# Sequence variants of an antibody Fv against a Spo0E family phosphatase

The target is a Spo0E family sporulation regulatory protein-aspartic acid phosphatase from Eubacteriales.

Target sequence: MSKELMYIIITKMHLRLNDLIEKNDFNLLNEKVLHYSQRLDKVLSLYDRVVQRDKSYAFSLSHLNKAAKCN

Starting Fv, numbered sequentially along each chain: VH: EVQLVQSGAEVKKPGSSVKVSCKASGGIFILAAFSWVRQAPGQGLEWMGAIDPIDGTTNYAQKFQGRVTITADESTSTAYMELSSLRSEDTAVYYCARSSEETPDILYWGQGTLVTVSS VL: NFMLTQPHSVSESPGKTVTISCTRSSGRISSQFVQWYQQRPGSAPTTVIYEDDQRPSGVPDRFSGSIDSSSNSASLTISGLKTEDEADYYCQSSDSSGTILVFGGGTKLTVL

Here is the predicted structure of the unmutated complex.
């Protein structure tokens, strides 16, 4: 699963959610807004897991490299 | 481009089950929602249920609760609908339908699968 | 539990404009999104409007959707009618949770 493609999709979802909020007079309890927000939360949760997995690998590699340089 | 290709027509006897497949290509399978919609001859569209593959959440129309099972297999990008205890009134064309990644709304439709239930 | 009521049929001449209504029996039409689908004879449905008024890529701008809260209805408007617009048209909305979908009964559009 492409992290970059997910980021693009999440950005489009945020833009649509903002448009829905504005169209509904900033009522965050509106049913359309809530349903869309719940879907976005699911996608964000998946994205965070993918990014954390990548960060853990990159952090481990970076930590080893920095430790070697300090010595 | 998103495409949905369904399994072929089936002829079934009353009391049996049918399982229709829907192979999705294009887009990101796990981020889309999949619905199953049927159409009896000469009739309108009838929603049966849906699955959200991201977490496996399913929702079924009350009429089909207990007889329908919708599943998704990310490894094959395939959604499935199984309808049990078939009756003659279950004769219909069964469509799979898919959302985009960005919205949950039905945007893409499969070609349909004719299921005929006869003795 | 609610119903979406559409006229059984409408007809209009090529080049003219037709409006197909979709009236929600309970709950507010504006609280859930409305979609519209076109089904030509012998073919699978295609989506022509989603989320009240949005067109999927490839759908001509002569197709438009709107919501009328006062009549508790949605409308599909097709301007500049063409013979290929002759089809069955279905509206669809959701229950209050947004998870259970309901289709209207369908409208046969004849272009004469």
């Amino acid at each position: 699963m492409s992290k970059e493609l997910m980021y693009i999709i999440i950005t489009k979802m945020h833009l649509r959610l903002n448009d829905l909020i504005e169209k509904n007079d900033f009522n965050l309890l509106n049913e359309k807004v809530l349903h869309y927000s719940q879907r976005l939360d699911k996608v964000l949760s998946l994205y965070d897991r993918v990014v954390q997995r990548d960060k853990s690998y990159a952090f481990s590699l970076s930590h080893l490299n920095k430790a070697a340089k300090c010595n | 481009e998103v495409q949905l290709v369904q399994s072929g027509a089936e002829v079934k006897k009353p009391g049996s089950s049918v399982k229709v497949s829907c192979k999705a290509s294009g887009g990101i399978f796990i981020l889309a929602a999949f619905s199953w919609v049927r159409q009896a001859p000469g009739q309108g569209l009838e929603w049966m249920g849906a699955i959200d593959p991201i977490d496996g959440t399913t929702n079924y129309a009350q009429k089909f609760q207990g007889r329908v099972t919708i599943t998704a297999d990310e490894s094959t990008s395939t959604a499935y609908m199984e309808l049990s205890s078939l009756r003659s009134e279950d004769t219909a064309v069964y469509y799979c339908a898919r959302s985009s990644e960005e919205t949950p709304d039905i945007l893409y439709w499969g070609q349909g699968t004719l299921v005929t239930v006869s003795s | 539990n609610f119903m979406l009521t559409q006229p059984h049929s409408v007809s209009e001449s090529p080049g003219k404009t037709v409006t197909i209504s979709c009236t929600r029996s309970s709950g507010r039409i504006s609280s859930q999104f409305v979609q519209w689908y076109q089904q030509r004879p012998g073919s699978a449905p295609t989506t022509v409007i989603y989320e009240d008024d949005q067109r999927p890529s490839g759908v001509p701008d002569r197709f438009s959707g709107s919501i009328d809260s006062s009549s508790n209805s949605a409308s599909l408007t097709i301007s500049g009618l063409k013979t290929e617009d002759e089809a069955d048209y279905y509206c669809q909305s959701s229950d209050s949770s947004g998870t259970i979908l309901v289709f209207g009964g369908g409208t046969k559009l004849t272009v004469l």

All structures and outcomes here are computed rather than measured, with each change judged from a predicted model of the interface.

Trial 1. Light-chain Gln54Arg replaces a CDR-L2 glutamine that rests against target Arg16. The variant is a better predicted binder than the starting design and becomes the running best. The new arginine also lies against Arg16, which puts two positive charges close together. Such a pairing would ordinarily repel, so the contacts do not explain the gain.

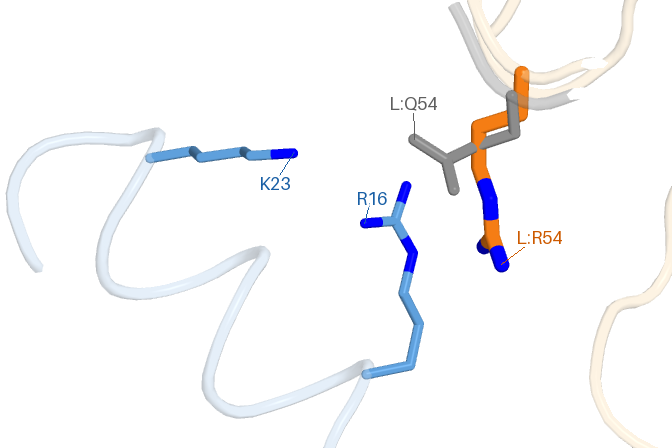
Light-chain Gln54Arg, with the old side chain in gray, the new one in orange, and target Arg16 and Lys23 in blue. Throughout, dashed lines are the polar contacts of just the one model drawn; the discussion ignores those that don't recur across predictions.

Trial 2. Heavy-chain Leu31Trp changes a CDR-H1 leucine that touches target Ile9 and Val43 and makes a backbone hydrogen bond to Arg39. Predicted binding is reduced, so leucine stays. Tryptophan keeps those contacts and also reaches target Met6, Ile10 and Leu46, while heavy-chain Glu102 gains a salt bridge to target Lys12. The bulky ring may fit this hydrophobic patch awkwardly despite covering more of it.

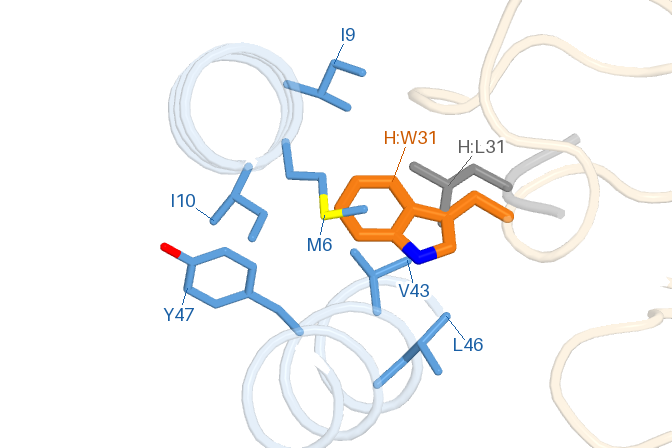
Heavy-chain Leu31Trp among target Met6, Ile9, Ile10, Val43, Leu46 and Tyr47.

Trial 3. Heavy-chain Ala32Leu and light-chain Ser31Asn come together. The CDR-H1 alanine grazes target Arg39, and the CDR-L1 serine grazes target Glu31 and Lys32. Predicted affinity increases, and both replacements join the running best. The leucine has no lasting target contact, but the asparagine settles against Glu31. Elsewhere, heavy-chain Glu102 gains a salt bridge to target Lys12 and light-chain Ser96 a backbone hydrogen bond to target His35, while some heavy-chain packing against target Ile9, Met13 and Tyr36 is lost. The added polar contacts may outweigh those losses, though neither replacement can be credited alone.

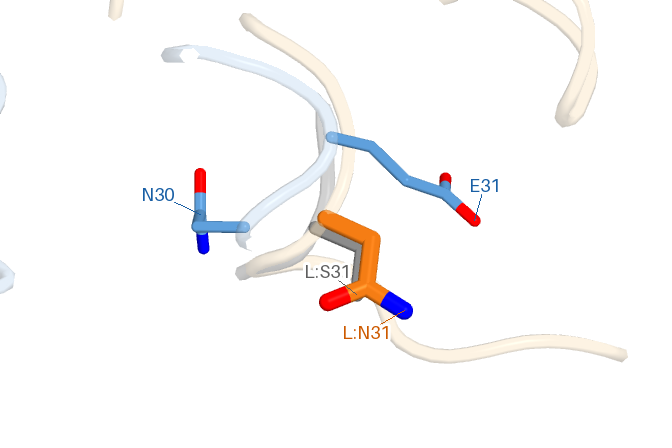
Light-chain Ser31Asn beside target Asn30 and Glu31.

Trial 4. Heavy-chain Leu107Val shortens a CDR-H3 residue that has no consistent contact with the target. Predicted binding is unchanged, and the running best keeps leucine. Valine does not engage the target either, which probably explains why this conservative replacement matters little.

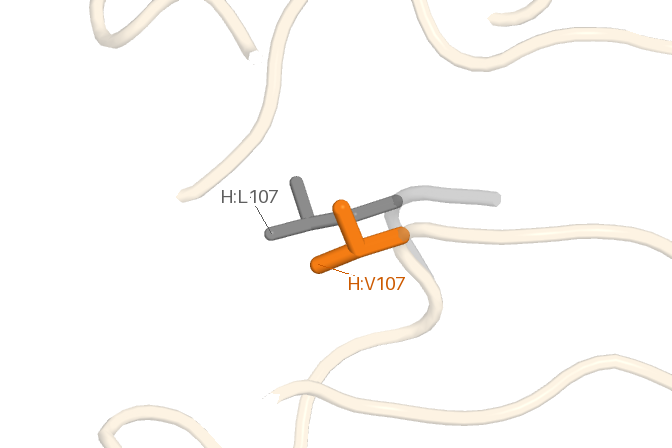
Heavy-chain Leu107Val, with no target residue near enough to draw.

Trial 5. Heavy-chain Thr103Ala is paired with light-chain Asn31Gln. The CDR-H3 threonine brushes target Tyr36 and Arg39, while the asparagine lies against target Glu31. Predicted affinity stays about level, and neither is kept. Alanine brushes only Tyr36. Glutamine touches target Asn30 and Glu31, hydrogen-bonds to the Glu31 backbone and shares a backbone-to-backbone bond with Lys32; light-chain Ser30 adds a backbone bond to target Asn30. These bonds may merely repay the cost of displacing water, or the two replacements may offset each other.

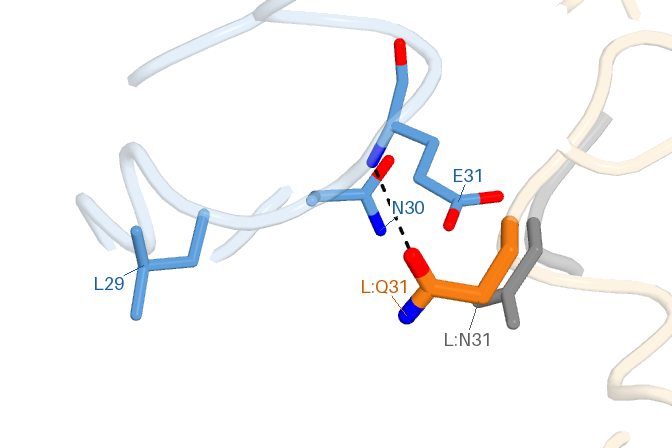
Light-chain Asn31Gln alongside target Leu29, Asn30 and Glu31.

Trial 6. Light-chain Ser30Gly removes the side chain from a CDR-L1 residue that makes a backbone hydrogen bond to target Lys32. The variant is a comparable predicted binder, and serine stays. Glycine makes the same bond, which suggests that the main chain does the work here.

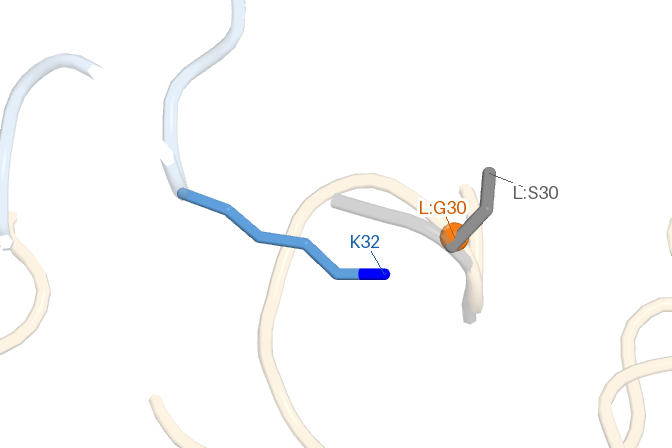
Light-chain Ser30Gly next to target Lys32.

Trial 7. Heavy-chain Glu102Trp and light-chain Arg54Trp exchange two charged residues for aromatic ones. The CDR-H3 glutamate lies against target Lys12, forms a salt bridge with it and makes a backbone hydrogen bond to Tyr36; the arginine sits against target Arg16. The pair is predicted to diminish binding and is dropped. Heavy-chain Trp102 keeps the backbone bond but trades Lys12 for target Met13, and light-chain Trp54 still touches Arg16. The lost salt bridge is a plausible cause, although the two effects cannot be separated.

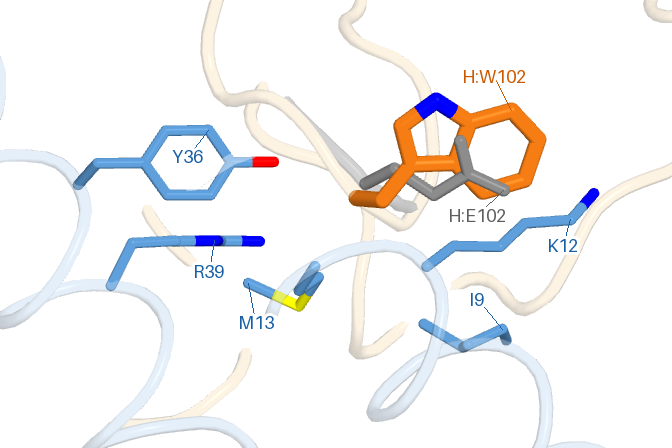
Heavy-chain Glu102Trp with target Ile9, Lys12, Met13, Tyr36 and Arg39.

Trial 8. Light-chain Gln32Val replaces a CDR-L1 glutamine that hydrogen-bonds to target Glu31. Predicted affinity decreases, and the running best stands. Valine loses the bond and only skims target Glu31 and Lys32. Its short side chain, branched right next to the backbone, may be the wrong shape for this site.

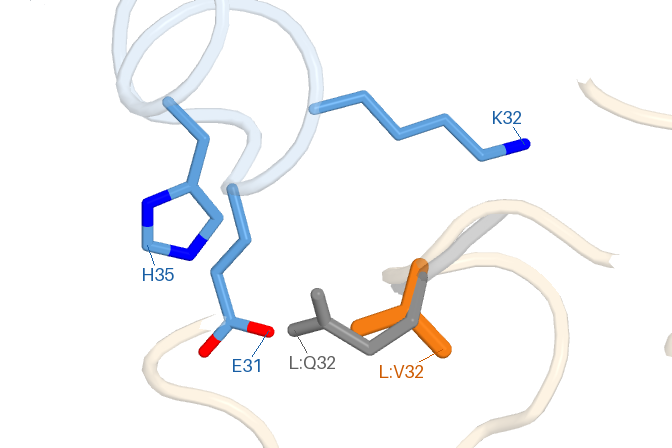
Light-chain Gln32Val near target Glu31, Lys32 and His35.

Trial 9. Light-chain Glu51Tyr changes the CDR-L2 glutamate that forms a salt bridge with target Arg16. The result is a poorer predicted binder, so glutamate is retained. Tyrosine lies against target Arg16 and Tyr36, and light-chain Arg54 loses its own packing against Arg16. A neutral ring probably cannot substitute for a negative charge here, especially with two arginines so close together.

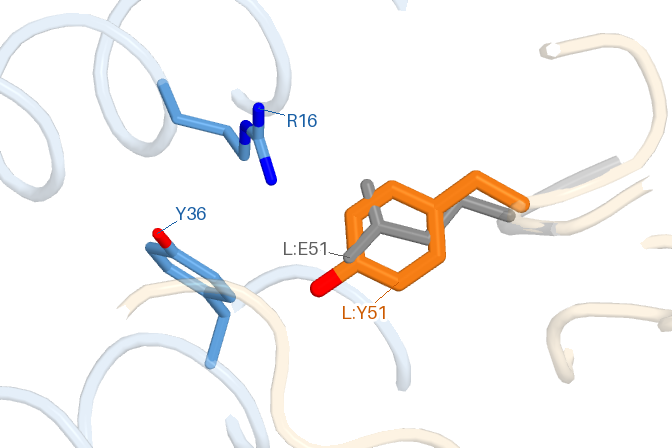
Light-chain Glu51Tyr beside target Arg16 and Tyr36.

Trial 10. Light-chain Gln32His again replaces the glutamine that hydrogen-bonds to target Glu31. Predicted binding is reduced, and glutamine stays. Histidine both touches Glu31 and hydrogen-bonds to it, but light-chain Asn31 loses its packing there and light-chain Ser96 loses its backbone bond to target His35. Preserving one hydrogen bond is evidently not enough, perhaps because the rigid ring unsettles its neighbors.

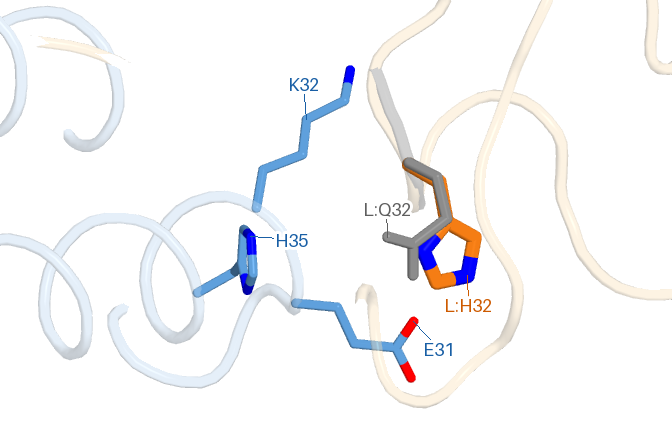
Light-chain Gln32His with target Glu31, Lys32 and His35.

Trial 11. Heavy-chain Ala33Lys puts a long, positive side chain at a CDR-H1 position with no stable target contact. The replacement is predicted to boost binding and enters the running best. Lysine has no stable target contact either, so the contacts offer no explanation. An indirect effect on the surrounding loops is possible.

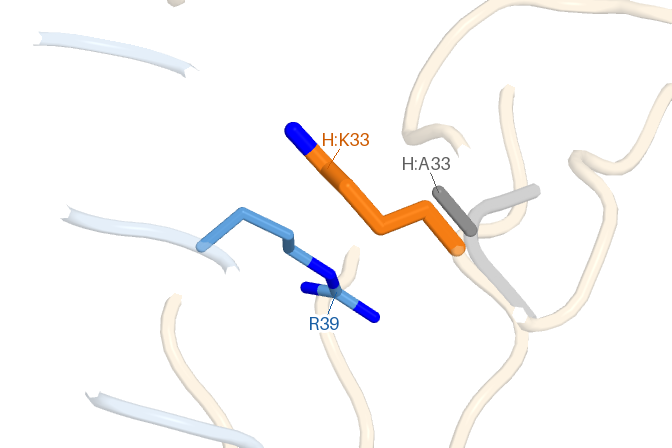
Heavy-chain Ala33Lys in the vicinity of target Arg39.

Trial 12. Heavy-chain Asp105Glu lengthens an acidic CDR-H3 residue that does not consistently meet the target. Predicted binding is essentially unchanged, and aspartate remains. Glutamate also stays clear, although neighboring heavy-chain Pro104 gains packing against target Tyr36 and Arg39. Keeping the same charge away from the contact surface probably makes this a mild change.

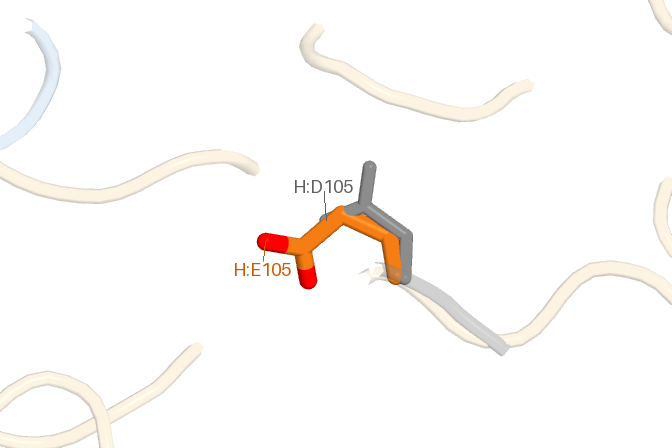
Heavy-chain Asp105Glu, with no target residue within drawing range.

Trial 13. Heavy-chain Ser99Gly alters another CDR-H3 residue without a lasting target contact. Predicted affinity decreases, so serine is kept. Glycine makes no steady contact itself, but heavy-chain Glu102 loses its salt bridge to target Lys12 and heavy-chain Ile54 its packing against target Leu46. Heavy-chain Ile28 and Leu31 meanwhile gain contact with target Ile9. Glycine allows more backbone freedom and may loosen the loop that positions Glu102.

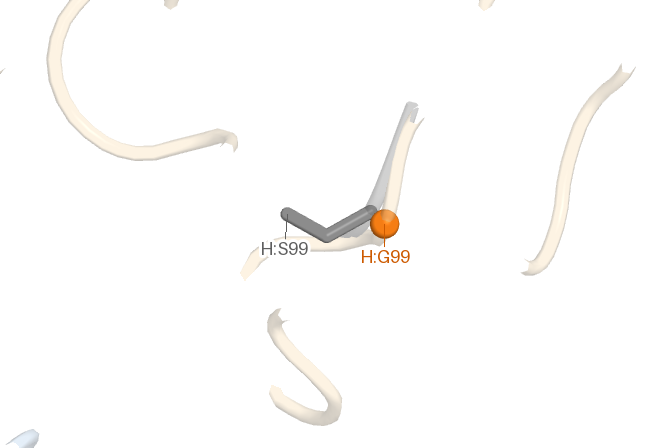
Heavy-chain Ser99Gly, with no target residue close enough to appear.

Trial 14. Heavy-chain Asp52Tyr accompanies light-chain Asn31His. The CDR-H2 aspartate forms salt bridges with target Arg39 and Lys42, and the asparagine rests against target Glu31. The variant is a far poorer predicted binder, and neither replacement is kept. Tyrosine touches both basic residues without pairing with their charges, while histidine only grazes target Glu31 and Lys32. Heavy-chain Glu102 also trades its salt bridge to target Lys12 for contact with Met13, and heavy-chain Ser100 and Glu101 gain backbone bonds to target Arg39. The lost charge pairs are the likeliest cause, though the histidine may contribute.

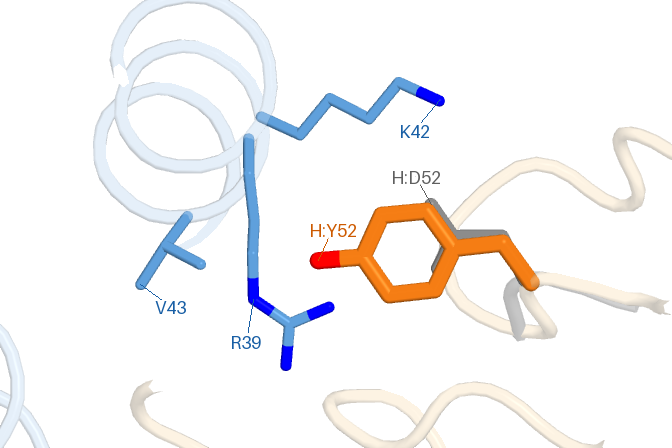
Heavy-chain Asp52Tyr beside target Arg39, Lys42 and Val43.

Trial 15. Light-chain Arg28Ser removes a positive charge from a CDR-L1 position with no persistent target contact. Predicted affinity holds about steady, and the running best keeps arginine. Serine likewise stays off the target. Heavy-chain Ile54 loses its packing against target Val43 and Leu46, apparently at little cost.

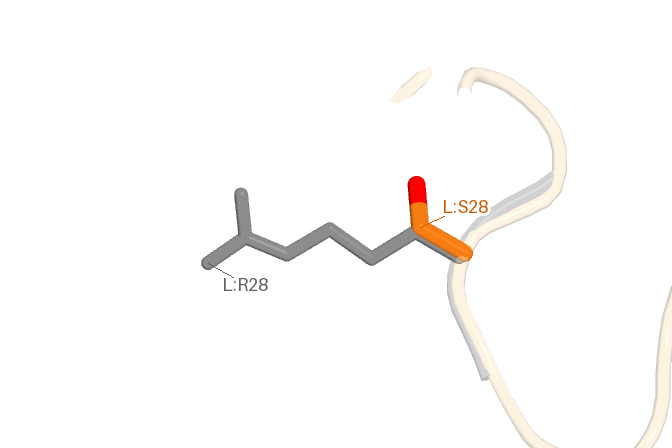
Light-chain Arg28Ser, with no target residue near enough to show.

Trial 16. Light-chain Arg28Ser is now combined with light-chain Gln32Leu. The arginine has no regular target partner, whereas the glutamine hydrogen-bonds to target Glu31. Predicted binding is about the same, and neither is carried forward. Serine remains uninvolved, leucine lightly touches target Glu31, Lys32 and His35, and heavy-chain Ile54 loses its packing against target Leu46. Since Arg28Ser alone is neutral, leucine appears tolerated without the hydrogen bond. Shape may therefore matter most: like glutamine, leucine has neither valine's early branch nor histidine's ring.

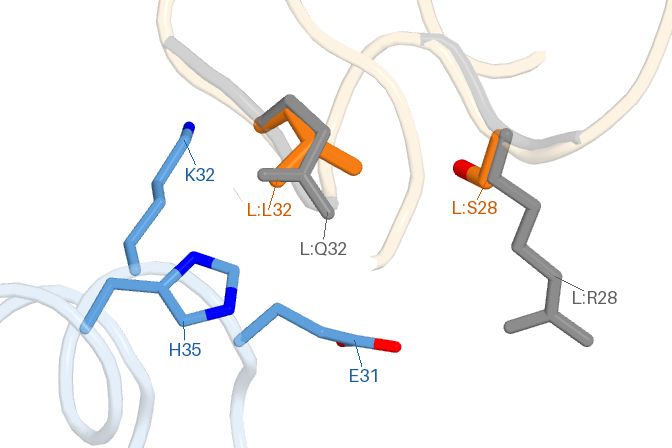
Light-chain Gln32Leu and Arg28Ser, with target Glu31, Lys32 and His35.

Trial 17. Heavy-chain Leu32Asp replaces a CDR-H1 leucine that, in the running best, just brushes target Arg39. The change is predicted to diminish binding, and leucine stays. Aspartate also only brushes Arg39, forming no salt bridge. Heavy-chain Glu102 loses packing against target Lys12, while heavy-chain Leu31 gains contact with target Met1 and Ile9, and heavy-chain Pro104 with target Arg39. An unpaired charge may be costly where a nonpolar side chain could support the loop.

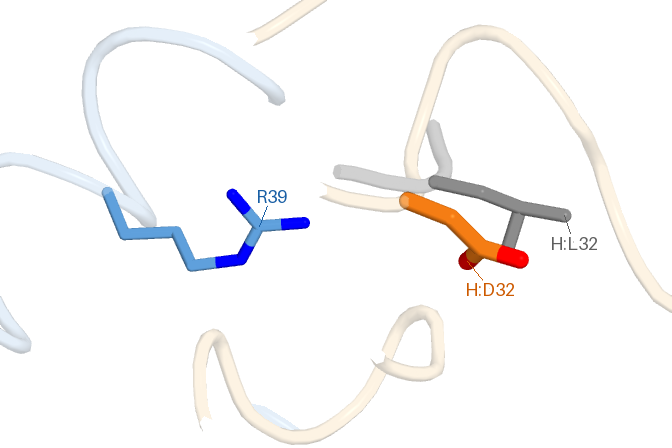
Heavy-chain Leu32Asp near target Arg39.

The best design overall is the one from trial 11, a far better predicted binder than the start, with a confidently modelled interface. It carries heavy-chain Ala32Leu and Ala33Lys together with light-chain Ser31Asn and Gln54Arg.

Final sequence: VH: EVQLVQSGAEVKKPGSSVKVSCKASGGIFILLKFSWVRQAPGQGLEWMGAIDPIDGTTNYAQKFQGRVTITADESTSTAYMELSSLRSEDTAVYYCARSSEETPDILYWGQGTLVTVSS VL: NFMLTQPHSVSESPGKTVTISCTRSSGRISNQFVQWYQQRPGSAPTTVIYEDDRRPSGVPDRFSGSIDSSSNSASLTISGLKTEDEADYYCQSSDSSGTILVFGGGTKLTVL

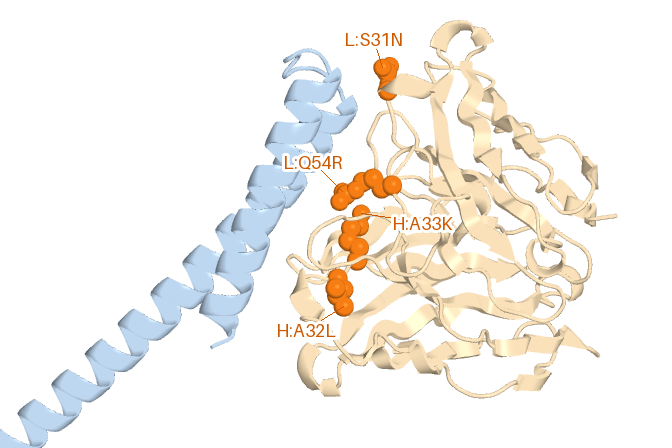
The whole final complex, with the target in pale blue, the binder in pale orange and the side chains that differ from the start as orange spheres.

The predictions favor a binder that meets the basic residues on this target's helices with acidic side chains. Heavy-chain Asp52 pairs with target Arg39 and Lys42, heavy-chain Asp55 with Lys42, and heavy-chain Glu102 with Lys12; light-chain Glu51 and Asp52 pair with target Arg16 and Lys32, respectively. Hydrophobic contacts accompany these pairs. Heavy-chain Ile28, Ile30, Leu31 and Ile54 together cover target Leu5, Val43 and Leu46, while light-chain Phe33 lies against target Leu20 and Lys32.

Near target Glu31, the predictions favor glutamine at light-chain 32, with leucine apparently tolerated. They also favor light-chain Asn31 and heavy-chain Leu32 as a pair and, for reasons the contacts leave open, light-chain Arg54 and heavy-chain Lys33. They weigh against exchanging salt-bridging acids for aromatic rings, although only light-chain Glu51Tyr tests this alone. The other choices they disfavor are tryptophan at heavy-chain 31, aspartate at heavy-chain 32, glycine at heavy-chain 99, and valine or histidine at light-chain 32.